Scientist: This site, on a SufE family protein from Chloroflexota, is mostly helical and mixes acidic side chains with leucines and tyrosines. How does a nanobody cover the greasy parts while accommodating the charges?

The target sequence is: MERLMTPKDYLETIAEDLADLTREEKLLTLRDYGEQLPPMDDTLKTEENMVPGCASATYIVCHHNPDGTLHFIGDSQSFISKGYIYVLTQAFNGCTPQELANSQDYVQAFAEKTGVRLSMIASRANVFERIYHFMQMKALAQ

The starting nanobody is: QVQLQESGGGLVQAGGSLRLSCAASGNILLIQRMGWYRQAPGKEREFVAAIGYFGRTKYADSVKGRFTISRDNAKNTVYLQMNSLKPEDTAVYYCASGANRYWGQGTQVTVSS

Predicted complex (target, then binder):
Amino acid sequence: MERLMTPKDYLETIAEDLADLTREEKLLTLRDYGEQLPPMDDTLKTEENMVPGCASATYIVCHHNPDGTLHFIGDSQSFISKGYIYVLTQAFNGCTPQELANSQDYVQAFAEKTGVRLSMIASRANVFERIYHFMQMKALAQ
Amino acid sequence: QVQLQESGGGLVQAGGSLRLSCAASGNILLIQRMGWYRQAPGKEREFVAAIGYFGRTKYADSVKGRFTISRDNAKNTVYLQMNSLKPEDTAVYYCASGANRYWGQGTQVTVSS
Repeated sequence: MERLMTPKDYLETIAEDLADLTREEKLLTLRDYGEQLPPMDDTLKTEENMVPGCASATYIVCHHNPDGTLHFIGDSQSFISKGYIYVLTQAFNGCTPQELANSQDYVQAFAEKTGVRLSMIASRANVFERIYHFMQMKALAQ
Repeated sequence: QVQLQESGGGLVQAGGSLRLSCAASGNILLIQRMGWYRQAPGKEREFVAAIGYFGRTKYADSVKGRFTISRDNAKNTVYLQMNSLKPEDTAVYYCASGANRYWGQGTQVTVSS
């Protein structure tokens, strides 16, 4: 399956776009991104598909395409998390399981460079990276 | 996918002006920063100007004060107003987005002395 960009290239592109934005501009951008997510069928919003540790209900479903590449569907009650899901699914839809597994450094660099860590209390894990980690888990369970 | 199409190039005398346009289509909300680059024959492509989604601009030193980049988000279009053109501005001008991942096919600008 052809993608417009590799996961690395996509994440670096979006990080560059966000780097000079104020916190409020980043939040508006994430909201706009999240509004582009396709609606998720409510039958897929199950406990098995729920990302653990997120304050707002957040869901990820993984499908394997016939050619062995991955396709993710996601939703959240948080506009910030919807924006994160948009970025991550745009980066990884159409990638191989190997590309997904090998992208942790790119995902961490994105989160650090963009400062998308919003007000997190008491050393909770970065929500962006938590969603990515769950995507890795869902890809393996298939 | 994103498609970028430049227009507005042409032949102009030194001191003249041109306005380039770059229309974007496809999944454009994935593209927050857009820019202009140029390439003269036998030379490497060089940065000209960039504009972010919220209007922040950057310019190469060689064009500051003469060129103005702007965008119309409702039309998914970026513009480059080029004033006080010089023969050294002669080049193919490319619109680019996505950290230079998406490129248009280019539009020729020729400035005669």

Colleague: All the structures and binding effects here are computed, and none is measured. Residues are numbered sequentially along each chain, not by an antibody scheme.

Scientist: Give me the expected outcome of Y102L, in CDR3, relative to the starting design.

Colleague: Binding is likely comparable, so the starting design remains the current lead. Tyr102 rests against the target's Leu4 and Met5. The leucine variant cannot be placed reliably, so its contacts offer no explanation.

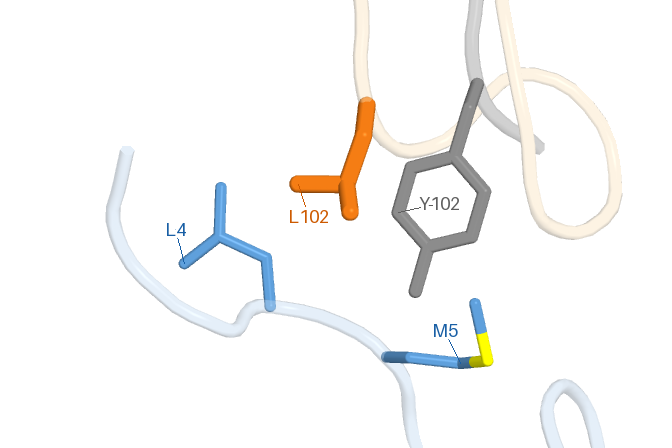
Y102L beside target Leu4 and Met5, with the old side chain gray, the new one orange and target residues blue. Throughout, dashed lines are the polar contacts of just the one model drawn; only those that persist from model to model count as bonds in the text.

Scientist: What is the expected outcome of F54G, in CDR2?

Colleague: Probably diminished binding. Phe54 lies against the target's Leu21 and Glu25. The variant's pose is uncertain, but glycine has no side chain to cover that surface, which may explain the loss.

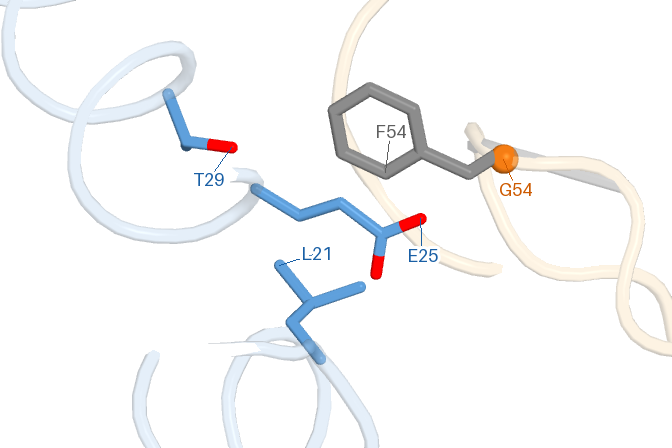
F54G laid onto the earlier pose, with target Leu21, Glu25 and Thr29.

Scientist: Does R33K, in CDR1, weaken binding?

Colleague: No, it is predicted to strengthen it greatly, and this becomes the current lead. Lysine, like arginine, touches target Asp17 and forms a salt bridge with Asp20, so its own contacts don't explain the gain. The benefit may be indirect: binder Asn27 gains a hydrogen bond to target Tyr10, and binder Leu29 now meets Tyr10 and Ile14.

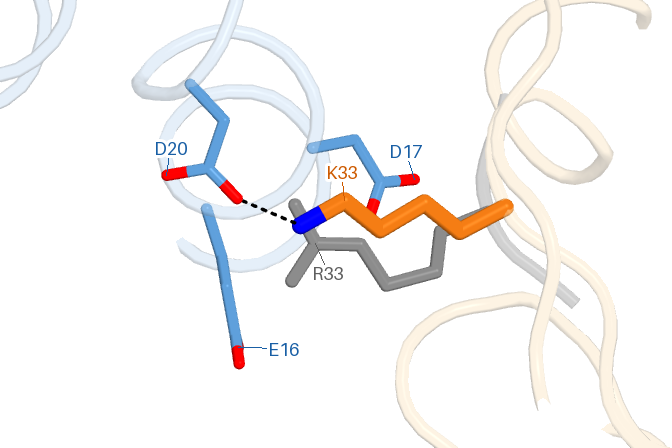
R33K with target Glu16, Asp17 and Asp20.

Scientist: Tell me whether L29F, also in CDR1, loses or gains affinity.

Colleague: It loses predicted affinity. Leu29 sits among the target's Tyr10, Ile14, Tyr33, Tyr86, Val87 and Gln90, whereas phenylalanine finds no lasting contact. The binder shifts, making new contacts elsewhere but losing some at its Asn27 and Ile28. The ring is probably too bulky.

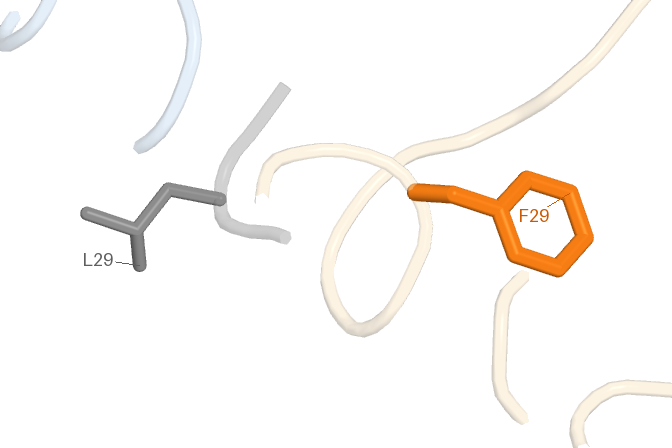
L29F with the old binder laid onto the new pose and no target residue near enough to draw.

Scientist: What's the likely effect of L30I, next door?

Colleague: Likely a loss in binding. Isoleucine keeps leucine's contact with target Tyr10 and adds Met5, but binder Ile28 leaves target Tyr33. Branching nearer the backbone may disturb the loop.

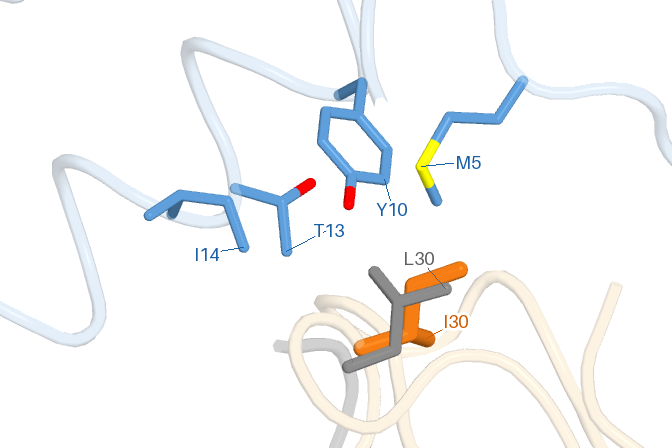
L30I with target Met5, Tyr10, Thr13 and Ile14.

Scientist: How is L29A expected to compare with the current lead?

Colleague: Binding is likely improved, and the mutation is carried forward with R33K. Of leucine's target partners, alanine keeps only Ile14 and Tyr33. However, binder Asn27 now reaches target Gln90, and binder Ile28 settles against target Tyr86 with a backbone hydrogen bond, though binder Ala99 leaves target Thr13. A small side chain seems to let its neighbours seat better.

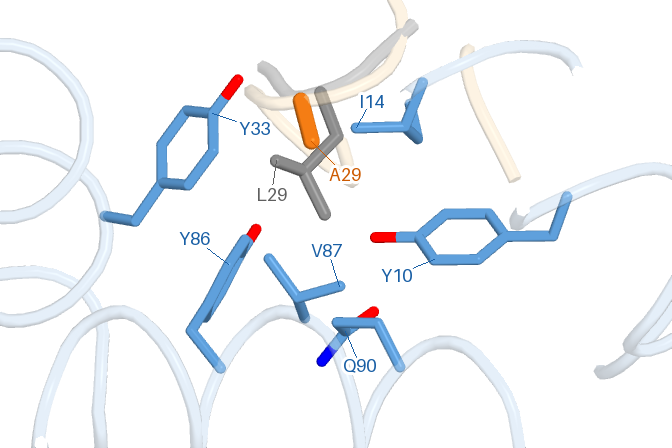
L29A with target Tyr10, Ile14, Tyr33, Tyr86, Val87 and Gln90.

Scientist: What outcome is expected for F54N?

Colleague: Probably much weaker binding. In the current lead, Phe54 covers the target's Leu21, Glu25 and Leu28. Asparagine misses Leu28, and its small polar amide is presumably a poor partner for leucines.

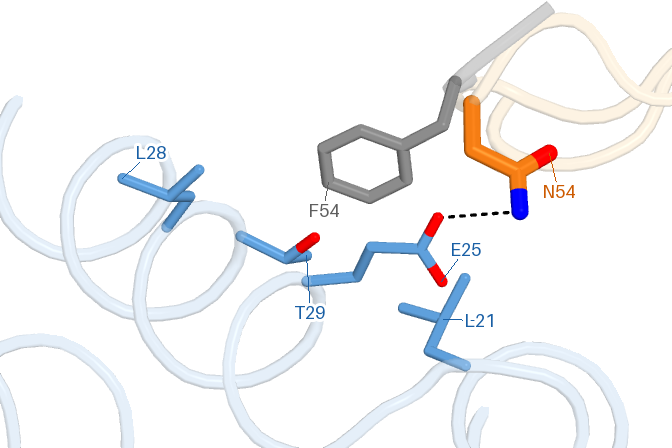
F54N with target Leu21, Glu25, Leu28 and Thr29.

Scientist: Does Q32D, in CDR1, weaken binding?

Colleague: Yes, it is predicted to. Gln32 touches target Asp17 and hydrogen-bonds to target Tyr33, while aspartate only grazes that tyrosine. The pose shifts, and despite new contacts elsewhere, binder Asn27 loses its hydrogen bonds to target Tyr10 and Tyr86. Repulsion from Asp17 is a plausible cause.

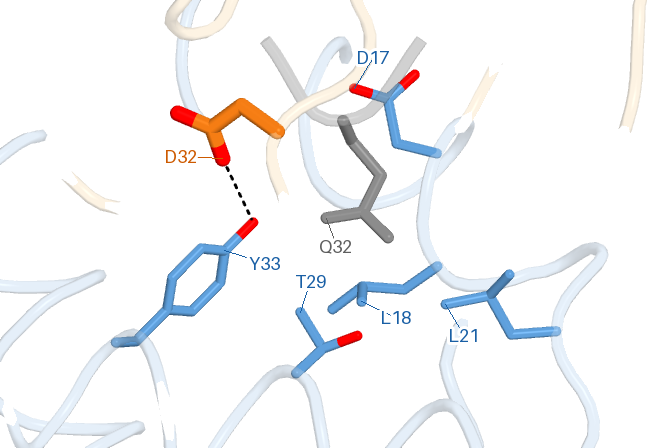
Q32D with target Asp17, Leu18, Leu21, Thr29 and Tyr33.

Scientist: Does the F54L variant lose or gain affinity?

Colleague: It loses a great deal of predicted affinity. Leucine keeps target Glu25 but lets go of Leu21 and Leu28, and binder Lys33 no longer rests on target Asp17. Being hydrophobic is apparently not enough without the ring's reach.

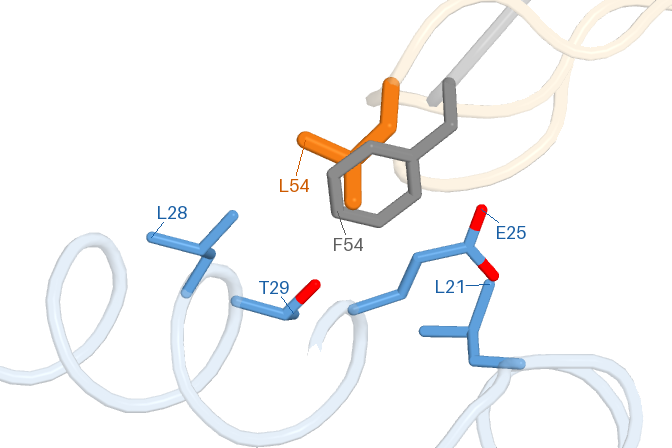
F54L with target Leu21, Glu25, Leu28 and Thr29.

Scientist: What's the likely effect of N27F, in CDR1?

Colleague: Likely a large loss in binding. Asn27 hydrogen-bonds to the target's Tyr10 and Tyr86 and lies against Gln90. Phenylalanine trades all that for contact with target Gln36. An amide can pair with tyrosine hydroxyls as a phenyl ring cannot, which probably explains the drop.

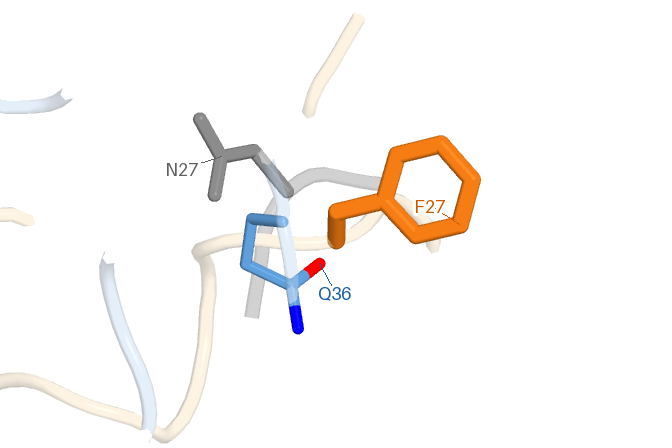
N27F with target Gln36, the old binder laid onto the new pose.

Scientist: Give me the expected outcome of Q32N relative to the current lead.

Colleague: Likely comparable, and the mutation isn't kept. The shorter amide still touches target Asp17 and hydrogen-bonds to target Tyr33, so it seems to do the same job, although binder Leu30 slips off target Ile14.

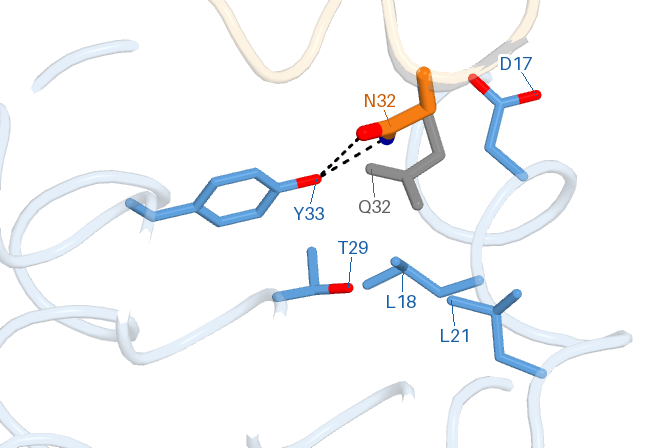
Q32N with target Asp17, Leu18, Leu21, Thr29 and Tyr33.

Scientist: What is the expected outcome of L30Q?

Colleague: Probably diminished binding. In the current lead, Leu30 spans the target's Met5, Tyr10, Thr13 and Ile14. Glutamine retains only Met5 and Tyr10, and its polar tip may suit this largely nonpolar patch poorly.

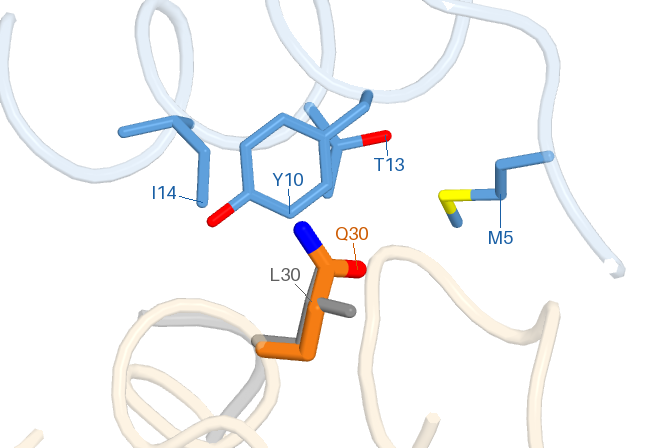
L30Q with target Met5, Tyr10, Thr13 and Ile14.

Scientist: Does L30Y weaken binding?

Colleague: Yes, severely, by prediction. Tyrosine touches the same target residues as leucine, so those contacts don't explain it. Binder Gln32 loses its hydrogen bond to target Tyr33, perhaps a sign that the larger ring displaces the loop.

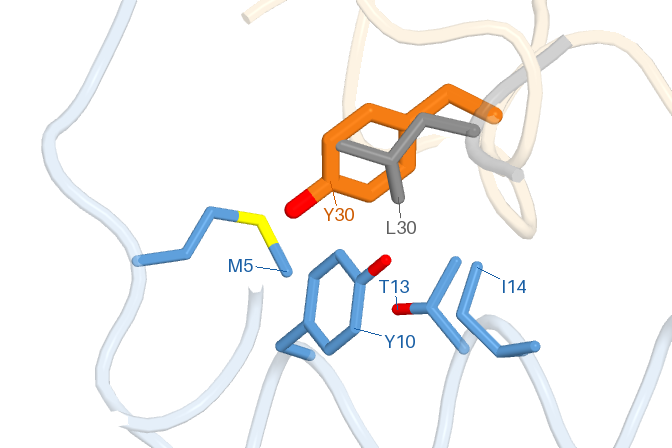
L30Y with target Met5, Tyr10, Thr13 and Ile14.

Scientist: Tell me whether G98I, in CDR3, loses or gains affinity.

Colleague: Modelled affinity falls sharply. Gly98 just brushes target Met5 and Thr13, and isoleucine brushes only Thr13. Over in CDR1, Asn27 loses its hold on target Tyr10 and Gln90, and binder Ile28 leaves target Tyr33. Added bulk may keep that loop from seating.

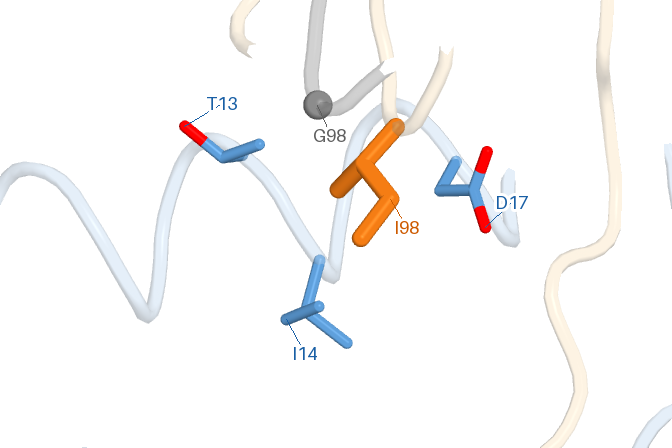
G98I with target Thr13, Ile14 and Asp17.

Scientist: What's the likely effect of R56Y, in CDR2?

Colleague: Likely a loss in binding. Arg56 forms a salt bridge with target Glu25. Tyrosine leans on that glutamate and hydrogen-bonds to it, but probably cannot make up for the missing charge. Binder Gln32 also loses its bond to target Tyr33.

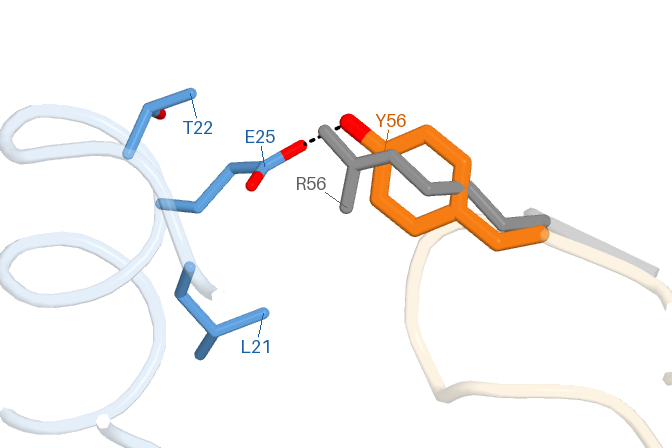
R56Y with target Leu21, Thr22 and Glu25.

Scientist: How is I28N, in CDR1, expected to compare with the current lead?

Colleague: Binding is likely impaired. Ile28 nestles against the target's Tyr33, Gln36 and Tyr86, with a backbone hydrogen bond to Tyr86. Asparagine keeps only Gln36, and the binder's Asn27 and Gln32 lose hydrogen bonds too. Nonpolar packing here may steady the whole loop.

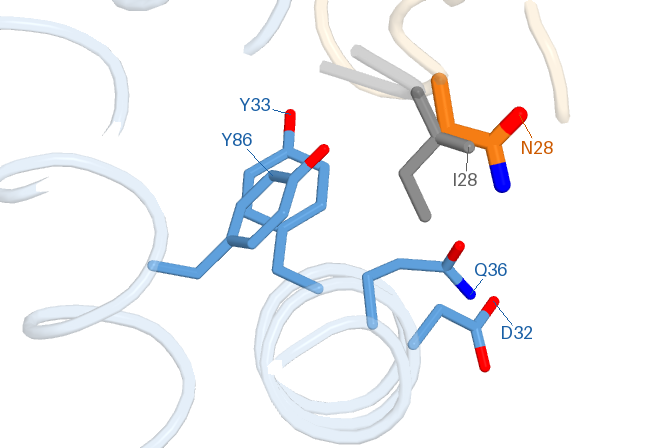
I28N with target Asp32, Tyr33, Gln36 and Tyr86.

Scientist: What outcome is expected for Q32F?

Colleague: Probably improved binding, and this trial gives a new current lead. Phenylalanine gives up the hydrogen bond to target Tyr33, stays against Asp17, and adds the target's Leu21 and Thr29. Covering that surface seems worth more than the bond that either amide makes.

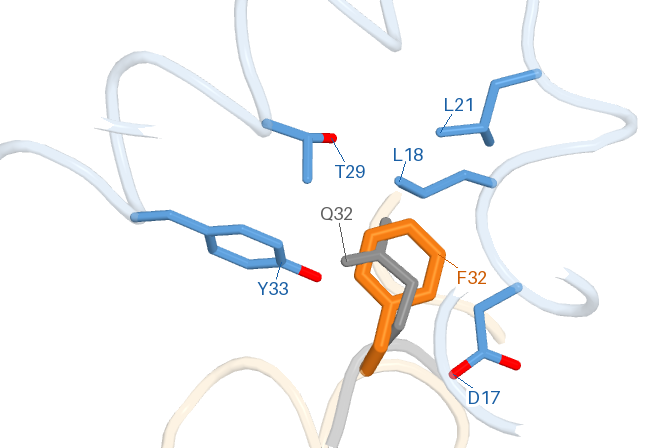
Q32F with target Asp17, Leu18, Leu21, Thr29 and Tyr33.

Scientist: With Phe32 in the binder, does F54L lose or gain affinity?

Colleague: It again loses heavily in predicted affinity. Leucine touches target Glu25 but misses Leu21 and Leu28. Although Phe32 also reaches Leu21 in the current lead, it apparently cannot stand in for Phe54.

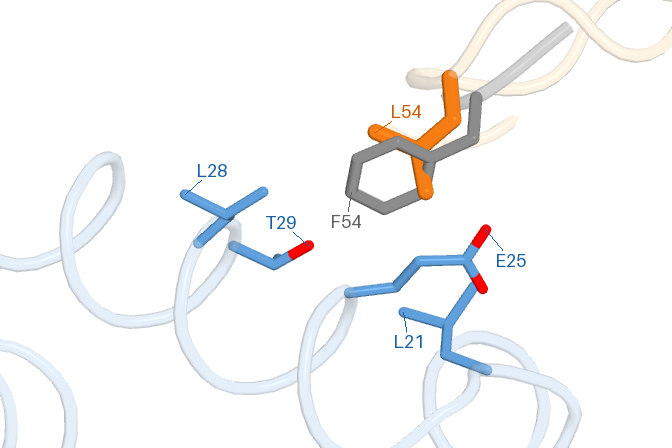
F54L in the Phe32 binder, with target Leu21, Glu25, Leu28 and Thr29.

Scientist: Which design comes out best overall?

Colleague: The one carrying L29A, Q32F and R33K. It is predicted to bind far better than the start, and its interface is modelled with confidence.

Its sequence is: QVQLQESGGGLVQAGGSLRLSCAASGNIALIFKMGWYRQAPGKEREFVAAIGYFGRTKYADSVKGRFTISRDNAKNTVYLQMNSLKPEDTAVYYCASGANRYWGQGTQVTVSS

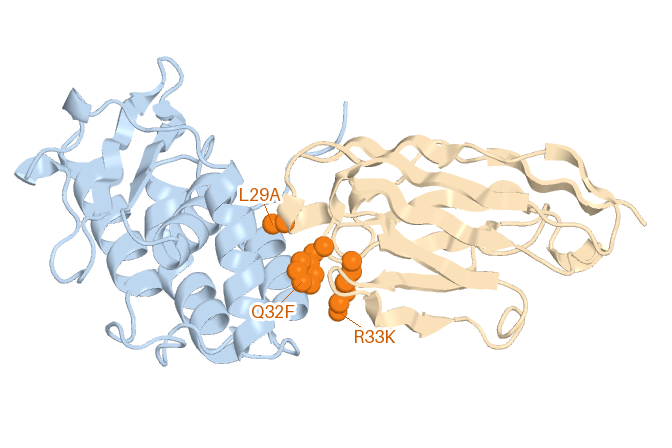
The final complex, with the target pale blue, the binder pale orange and the side chains that differ from the start as orange spheres.

Scientist: So what does this target want from a binder?

Colleague: The predictions favor a closely fitted CDR1. That means an amide at position 27 to hydrogen-bond with the target's Tyr10, Tyr86 and Gln90, and a nonpolar side chain at 28 against target Tyr33 and Tyr86. They favor a small residue at 29, even though leucine there touches more, along with leucine at 30 and a phenyl ring at 32 reaching target Leu21 and Thr29. Lysine is preferred to arginine at 33, and in the final design it pairs with target Asp17.

In CDR2, they favor phenylalanine at 54 across target Leu21 and Leu28, and a positive charge at 56 facing target Glu25. In CDR3, position 102 tolerates leucine, and Arg101 pairs with target Asp9, though no trial tests that pairing.

They argue against bulk at binder positions 29 and 98, a ring at 27 or 30, isoleucine at 30, polar replacements at 28 or 30, an acid at 32, and shrinking the side chain at 54.